Designing a minibinder for a bacterial DNA-deoxyinosine glycosylase

How can a small protein grip a surface where nonpolar side chains lie among charges and exposed backbone? Covering a nonpolar group is usually favorable, but stripping water from a polar one costs energy unless a new partner takes its place. This is the problem posed by the helices and loops of our site on a bacterial DNA-deoxyinosine glycosylase.

The target sequence is: MTKRIAGFPPVCASDARVLILGTMPSVKSLEQAFYYGHPRNAFWPIMADVLNAPLPTTREEKAALITVNGIALWDVCAECVRPGSLDSDIRDVVPNDIPALFAACPRISRVLFNGAAAEKLYRKHIGPLPEGCASRRMPSTSPAYTMPYAQKLSRWRAALEEVLWLNRQG

The starting minibinder, 75 residues long, is: QRVRLSPEELDALAEGYAEELGTAPEPVRDGIRAQANKFVLPPEDYAEFRRAYRQGQPPAALLEMFLRLRRRAAQ

All structures and outcomes here are computed, and none has been measured at the bench. Each design is compared with the incumbent, the best one so far.

What does D30R, a charge reversal in the binder's second helix, do? Computed binding goes up. Asp30 has no steady partner, whereas Arg30 just reaches the target's Glu61. A long, positive side chain probably suits this acidic neighbor better than a short, negative one. This design becomes the incumbent.

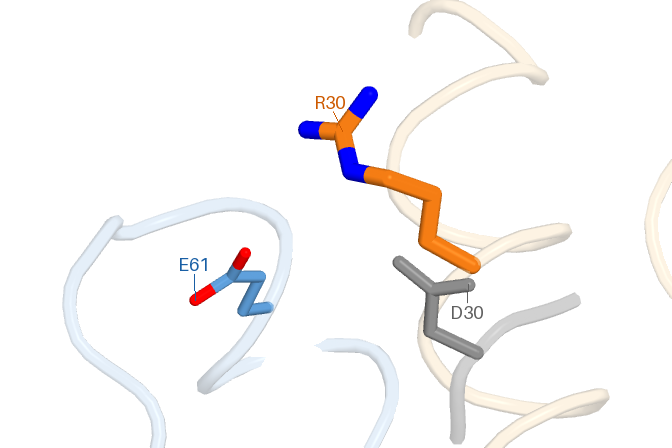
D30R beside target Glu61, with the old side chain gray, the new one orange and target residues blue. Each close-up shows one of several predicted models, with close polar atoms joined by dashes; the description keeps to bonds found in a majority of the models.

What about I32E, in the same helix? Predicted affinity is far lower. Ile32 rests against the target's Val68, but the glutamate design cannot be placed on the target with confidence. Burying a charge against a nonpolar side chain is the likely cost, and Ile32 stays.

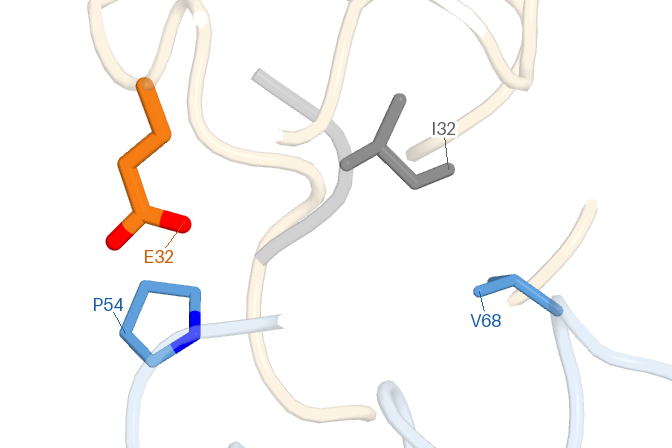
I32E laid onto the earlier design's pose, with target Pro54 and Val68.

How does F39V, in a binder loop, fare? It underperforms badly in silico. Phe39 also lies against the target's Val68, and with valine no reliable binding arrangement emerges. Valine is nonpolar too, but may be too short to reach. Phe39 is kept.

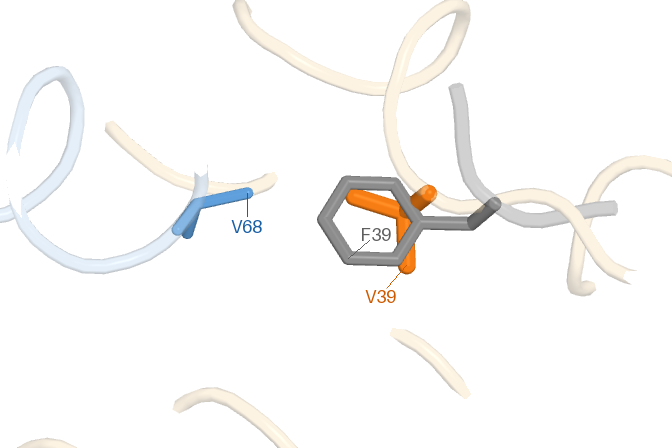
F39V, shown with target Val68.

What follows from L21D, in the binder's first helix? The modelled interaction gets much weaker. Leu21 covers the target's Ala63 and Thr67, while aspartate leaves the binder's position uncertain. A short acid presumably cannot replace that hydrocarbon cover, and the incumbent stands.

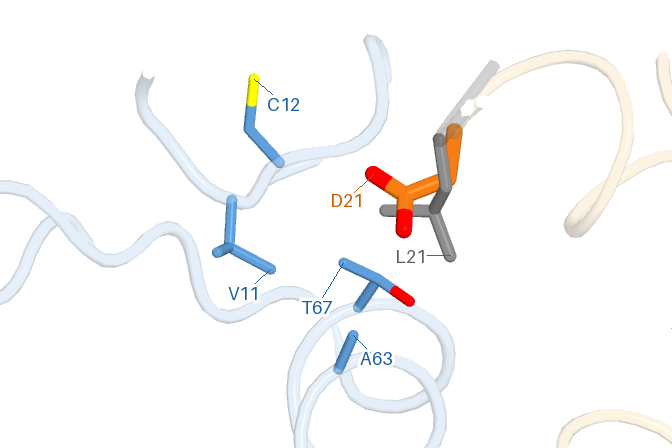
L21D near target Val11, Cys12, Ala63 and Thr67.

Does R71K, one base for another in the fourth helix, matter? Computed binding goes down sharply, so arginine remains. Arg71 lies against the target's Arg107 despite their like charges, and the lysine design has no dependable placement. Flat guanidinium groups can stack, which may be what lysine fails to reproduce.

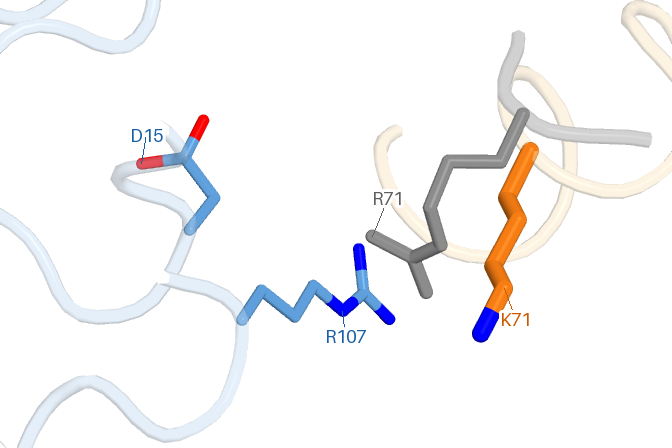
R71K with target Asp15 and Arg107.

And K38H, back in the second helix? Predicted affinity is much lower. Lys38 hydrogen-bonds to the target's Asn69 and the backbone of its Leu51; with histidine, the complex is no longer confidently modelled. Shorter and mostly neutral, histidine probably cannot serve both partners. Lys38 is retained.

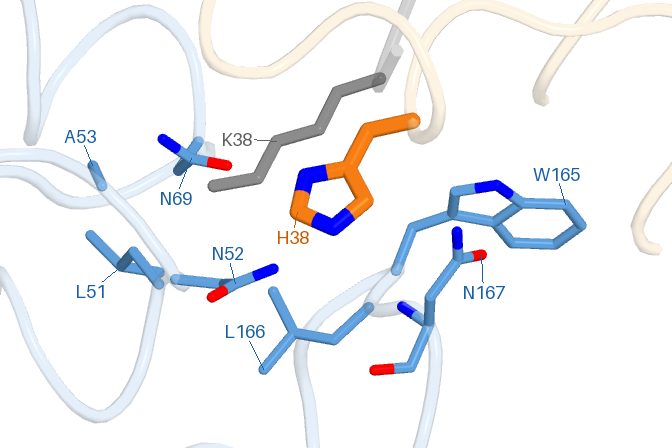
K38H among target residues including Leu51, Asn52 and Asn69.

Where does Y17M, in the first helix, leave the design? It underperforms in silico by a wide margin and is dropped. Tyr17 spans the target's Ala13 and Val68, whereas methionine yields no trustworthy docking. A flexible chain seems a poor substitute for the broad, rigid ring.

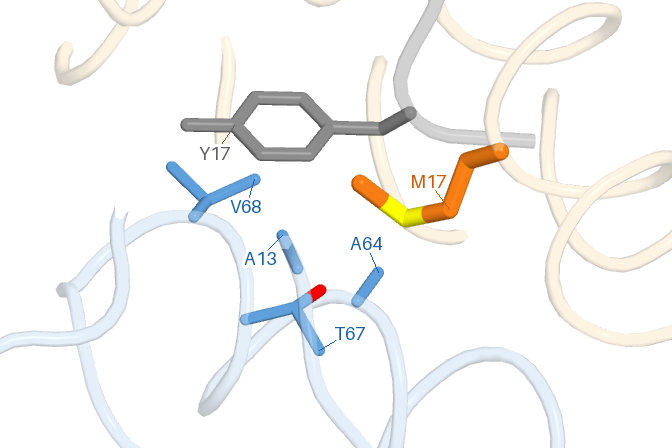
Y17M with target Ala13, Ala64, Thr67 and Val68.

What happens with G31V, in the second helix? The modelled interaction gets much stronger. Gly31 makes no steady contact, but Val31 nestles against the target's Glu61, Ala64 and Leu65. It probably fills a space that glycine leaves empty, and may also steady the helix. Nearby, binder Tyr17 gains contact with target Thr67, binder Leu21 loses target Ala63, and binder Gln35 trades contact with target Ala53 for a hydrogen bond to the Asn52 backbone. The new incumbent carries D30R/G31V.

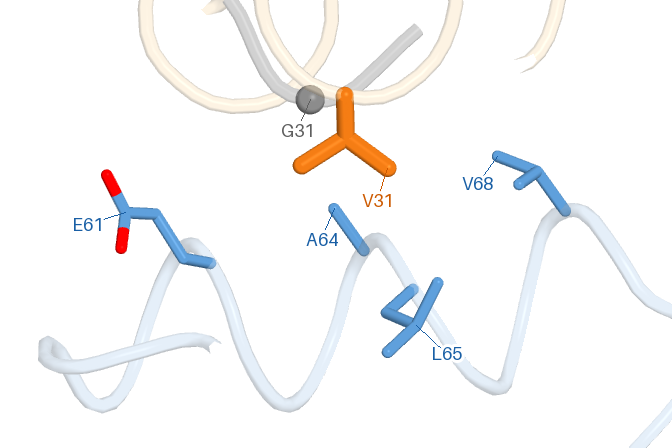
G31V with target Glu61, Ala64, Leu65 and Val68.

What is the effect of T23S, in a binder loop? Computed binding is about the same. Threonine and serine both merely graze the target's Glu60, so the missing methyl group appears to matter little. The incumbent keeps Thr23.

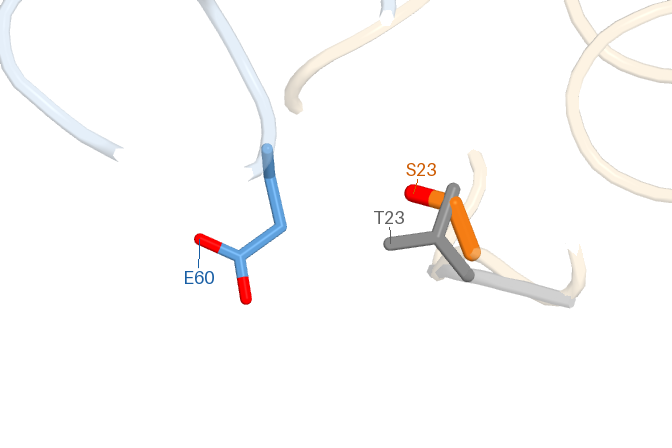
T23S beside target Glu60.

How does Q35V, in the second helix, compare? Predicted affinity hardly moves, and the change is not adopted. Gln35 hydrogen-bonds to the target's Asn69 and the backbone of its Leu51 and Asn52, while Val35 only brushes that region. Binder Lys38 also loses its hydrogen bond to Asn69, though they stay in contact. Perhaps these bonds earn little more than the cost of displacing water.

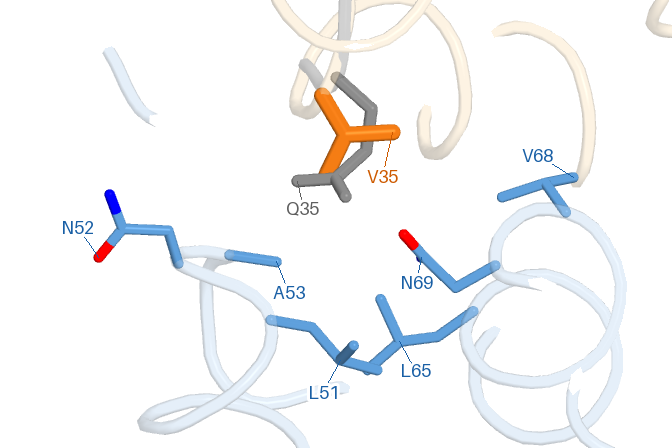
Q35V among target residues including Leu51, Asn52, Ala53 and Asn69.

What if the binder's loop takes F39R? Computed binding goes down. Arg39 hydrogen-bonds to the backbone of the target's Val68 in place of the ring's packing. Binder Val31 also loses target Glu61, and binder Gln35 its bond to the target's Asn52 backbone. Together with F39V, this suggests that the position needs both reach and nonpolar surface, so Phe39 stays.

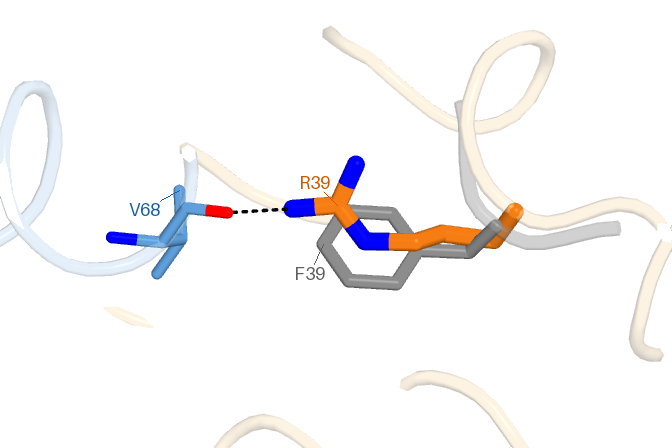
F39R, shown with target Val68.

Does R2H, near the binder's amino terminus, make a difference? The design runs about level in silico. Either side chain makes only glancing contact with the target's Gln169, so little seems to be at stake. The incumbent is unchanged.

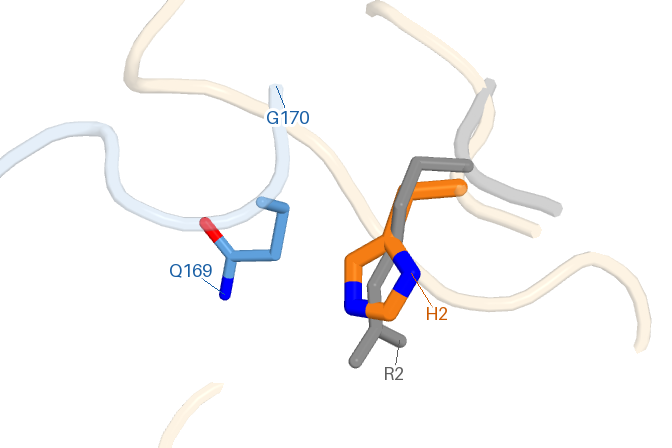
R2H with target Gln169 and Gly170.

What comes of L67A, in the fourth helix? Predicted affinity is higher. Leu67 presses against the target's Asp15, while Ala67 scarcely reaches it and binder Tyr17 now packs there. Binder Val31 loses target Glu61, and binder Gln35 its bond to the target's Asn52 backbone. Trimming the leucine may relieve crowding around a charged group and make room for the tyrosine. The incumbent now carries D30R/G31V/L67A.

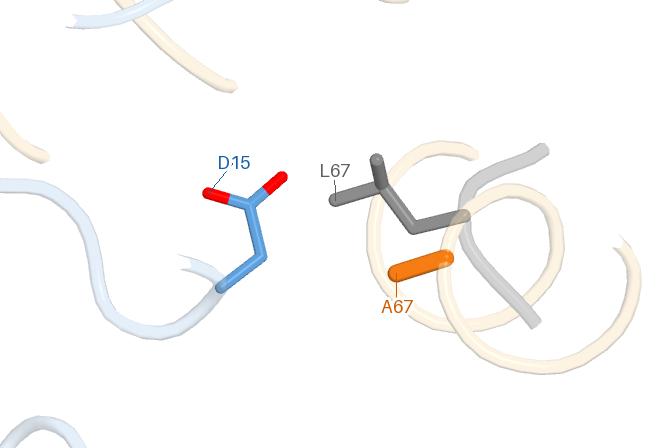
L67A beside target Asp15.

How does the second helix respond to K38W? The modelled interaction gets weaker, and lysine stays. Trp38 keeps the hydrogen bond to the target's Leu51 backbone and leans on its Arg168, but loses the bond to Asn69. Binder Gln35 gains a bond to that same backbone and contact with target Leu65, evidently without making up the difference. As with histidine, a ring seems less suitable here than lysine's flexible chain and charged tip.

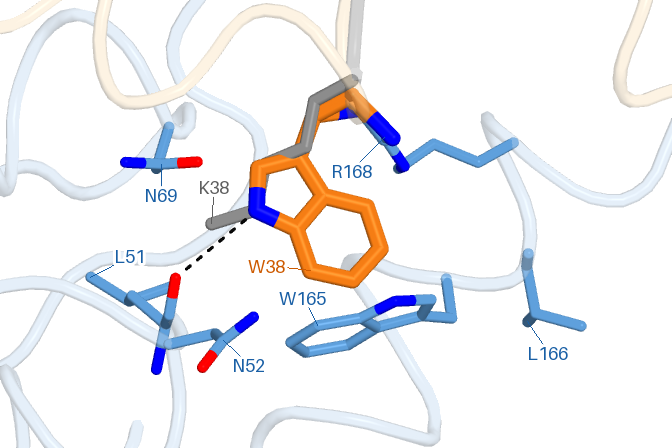
K38W among target residues including Leu51, Asn69 and Arg168.

What does E20Q, removing a charge from the first helix, do? Computed binding holds roughly steady. Like Glu20, Gln20 sits against the target's Ala13 and hydrogen-bonds to the backbone and side chain of its Ser14. The charge appears dispensable when these contacts survive. Glu20 remains in the incumbent.

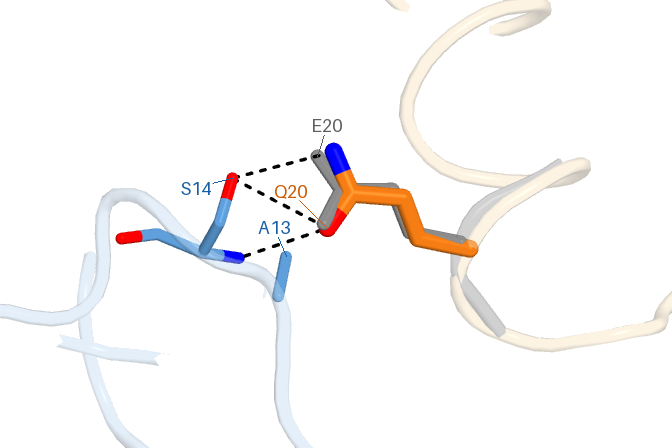
E20Q with target Ala13 and Ser14.

And R70W, in the fourth helix? It underperforms in silico and is set aside. Arg70 lies against the target's Trp165; Trp70 keeps that contact and adds the target's Arg17, while binder Leu21 regains target Ala63. These added contacts do not explain the decline.

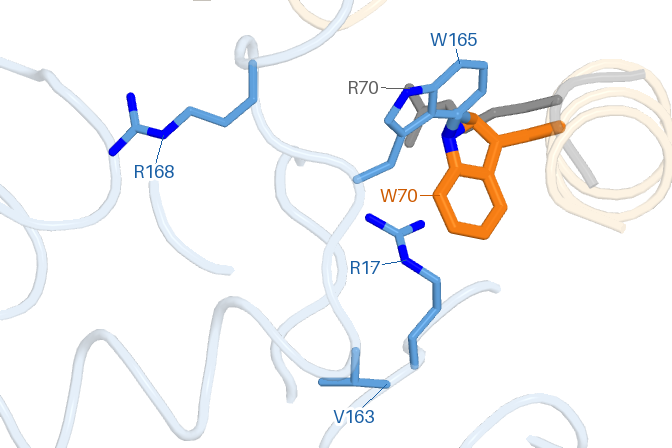
R70W with target Arg17, Val163, Trp165 and Arg168.

How does R2H behave on the present incumbent? Predicted affinity is again about the same. Here Arg2 rests on the target's Gln169, whereas His2 just skims its Arg168. This loop contact appears to contribute little, and the change is not carried forward.

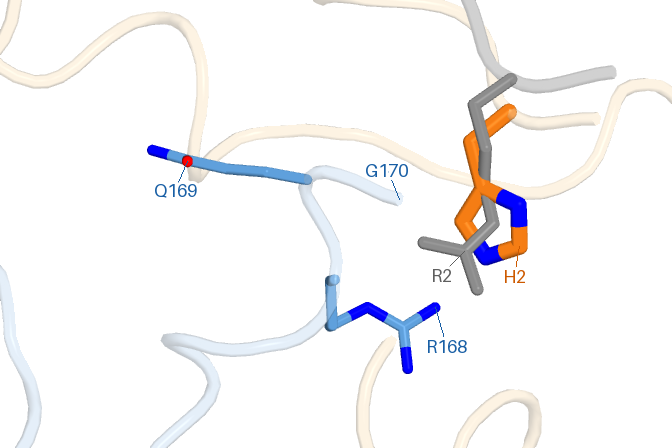
R2H with target Arg168, Gln169 and Gly170.

The best design overall is therefore D30R/G31V/L67A. It far outperforms the start in silico, and its interface is predicted with confidence.

Its sequence is: QRVRLSPEELDALAEGYAEELGTAPEPVRRVIRAQANKFVLPPEDYAEFRRAYRQGQPPAALLEMFARLRRRAAQ

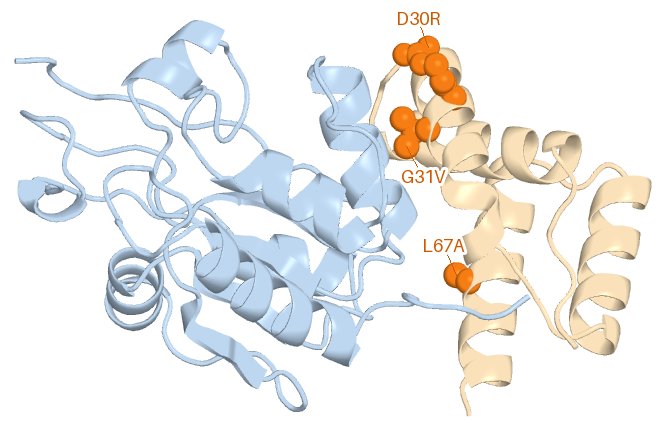
The whole final complex, with the target pale blue, the binder pale orange and side chains that differ from the start as orange spheres.

So what does this target want from a binder? The predictions favor nonpolar cover for the target helix bearing Ala64, Leu65, Thr67 and Val68. The binder supplies it through aliphatic side chains at Leu21, Val31 and Ile32 and aromatic rings at Tyr17 and Phe39, with valine in place of glycine at 31 giving the largest computed gain. Around that core, they favor binder Arg30, which forms a salt bridge with target Glu61 in the final model; binder Lys38, reaching the target's Leu51 backbone and Asn69; and binder Arg70 and Arg71, against target Trp165 and Arg107 respectively. A small side chain is preferred at binder position 67, beside target Asp15.

Binder positions 2, 20, 23 and 35 tolerate the changes tried. The predictions argue against acids at 21 and 32, against giving up the rings at 17 and 39, against rings at 38 and 70, and against treating lysine as interchangeable with arginine at 71.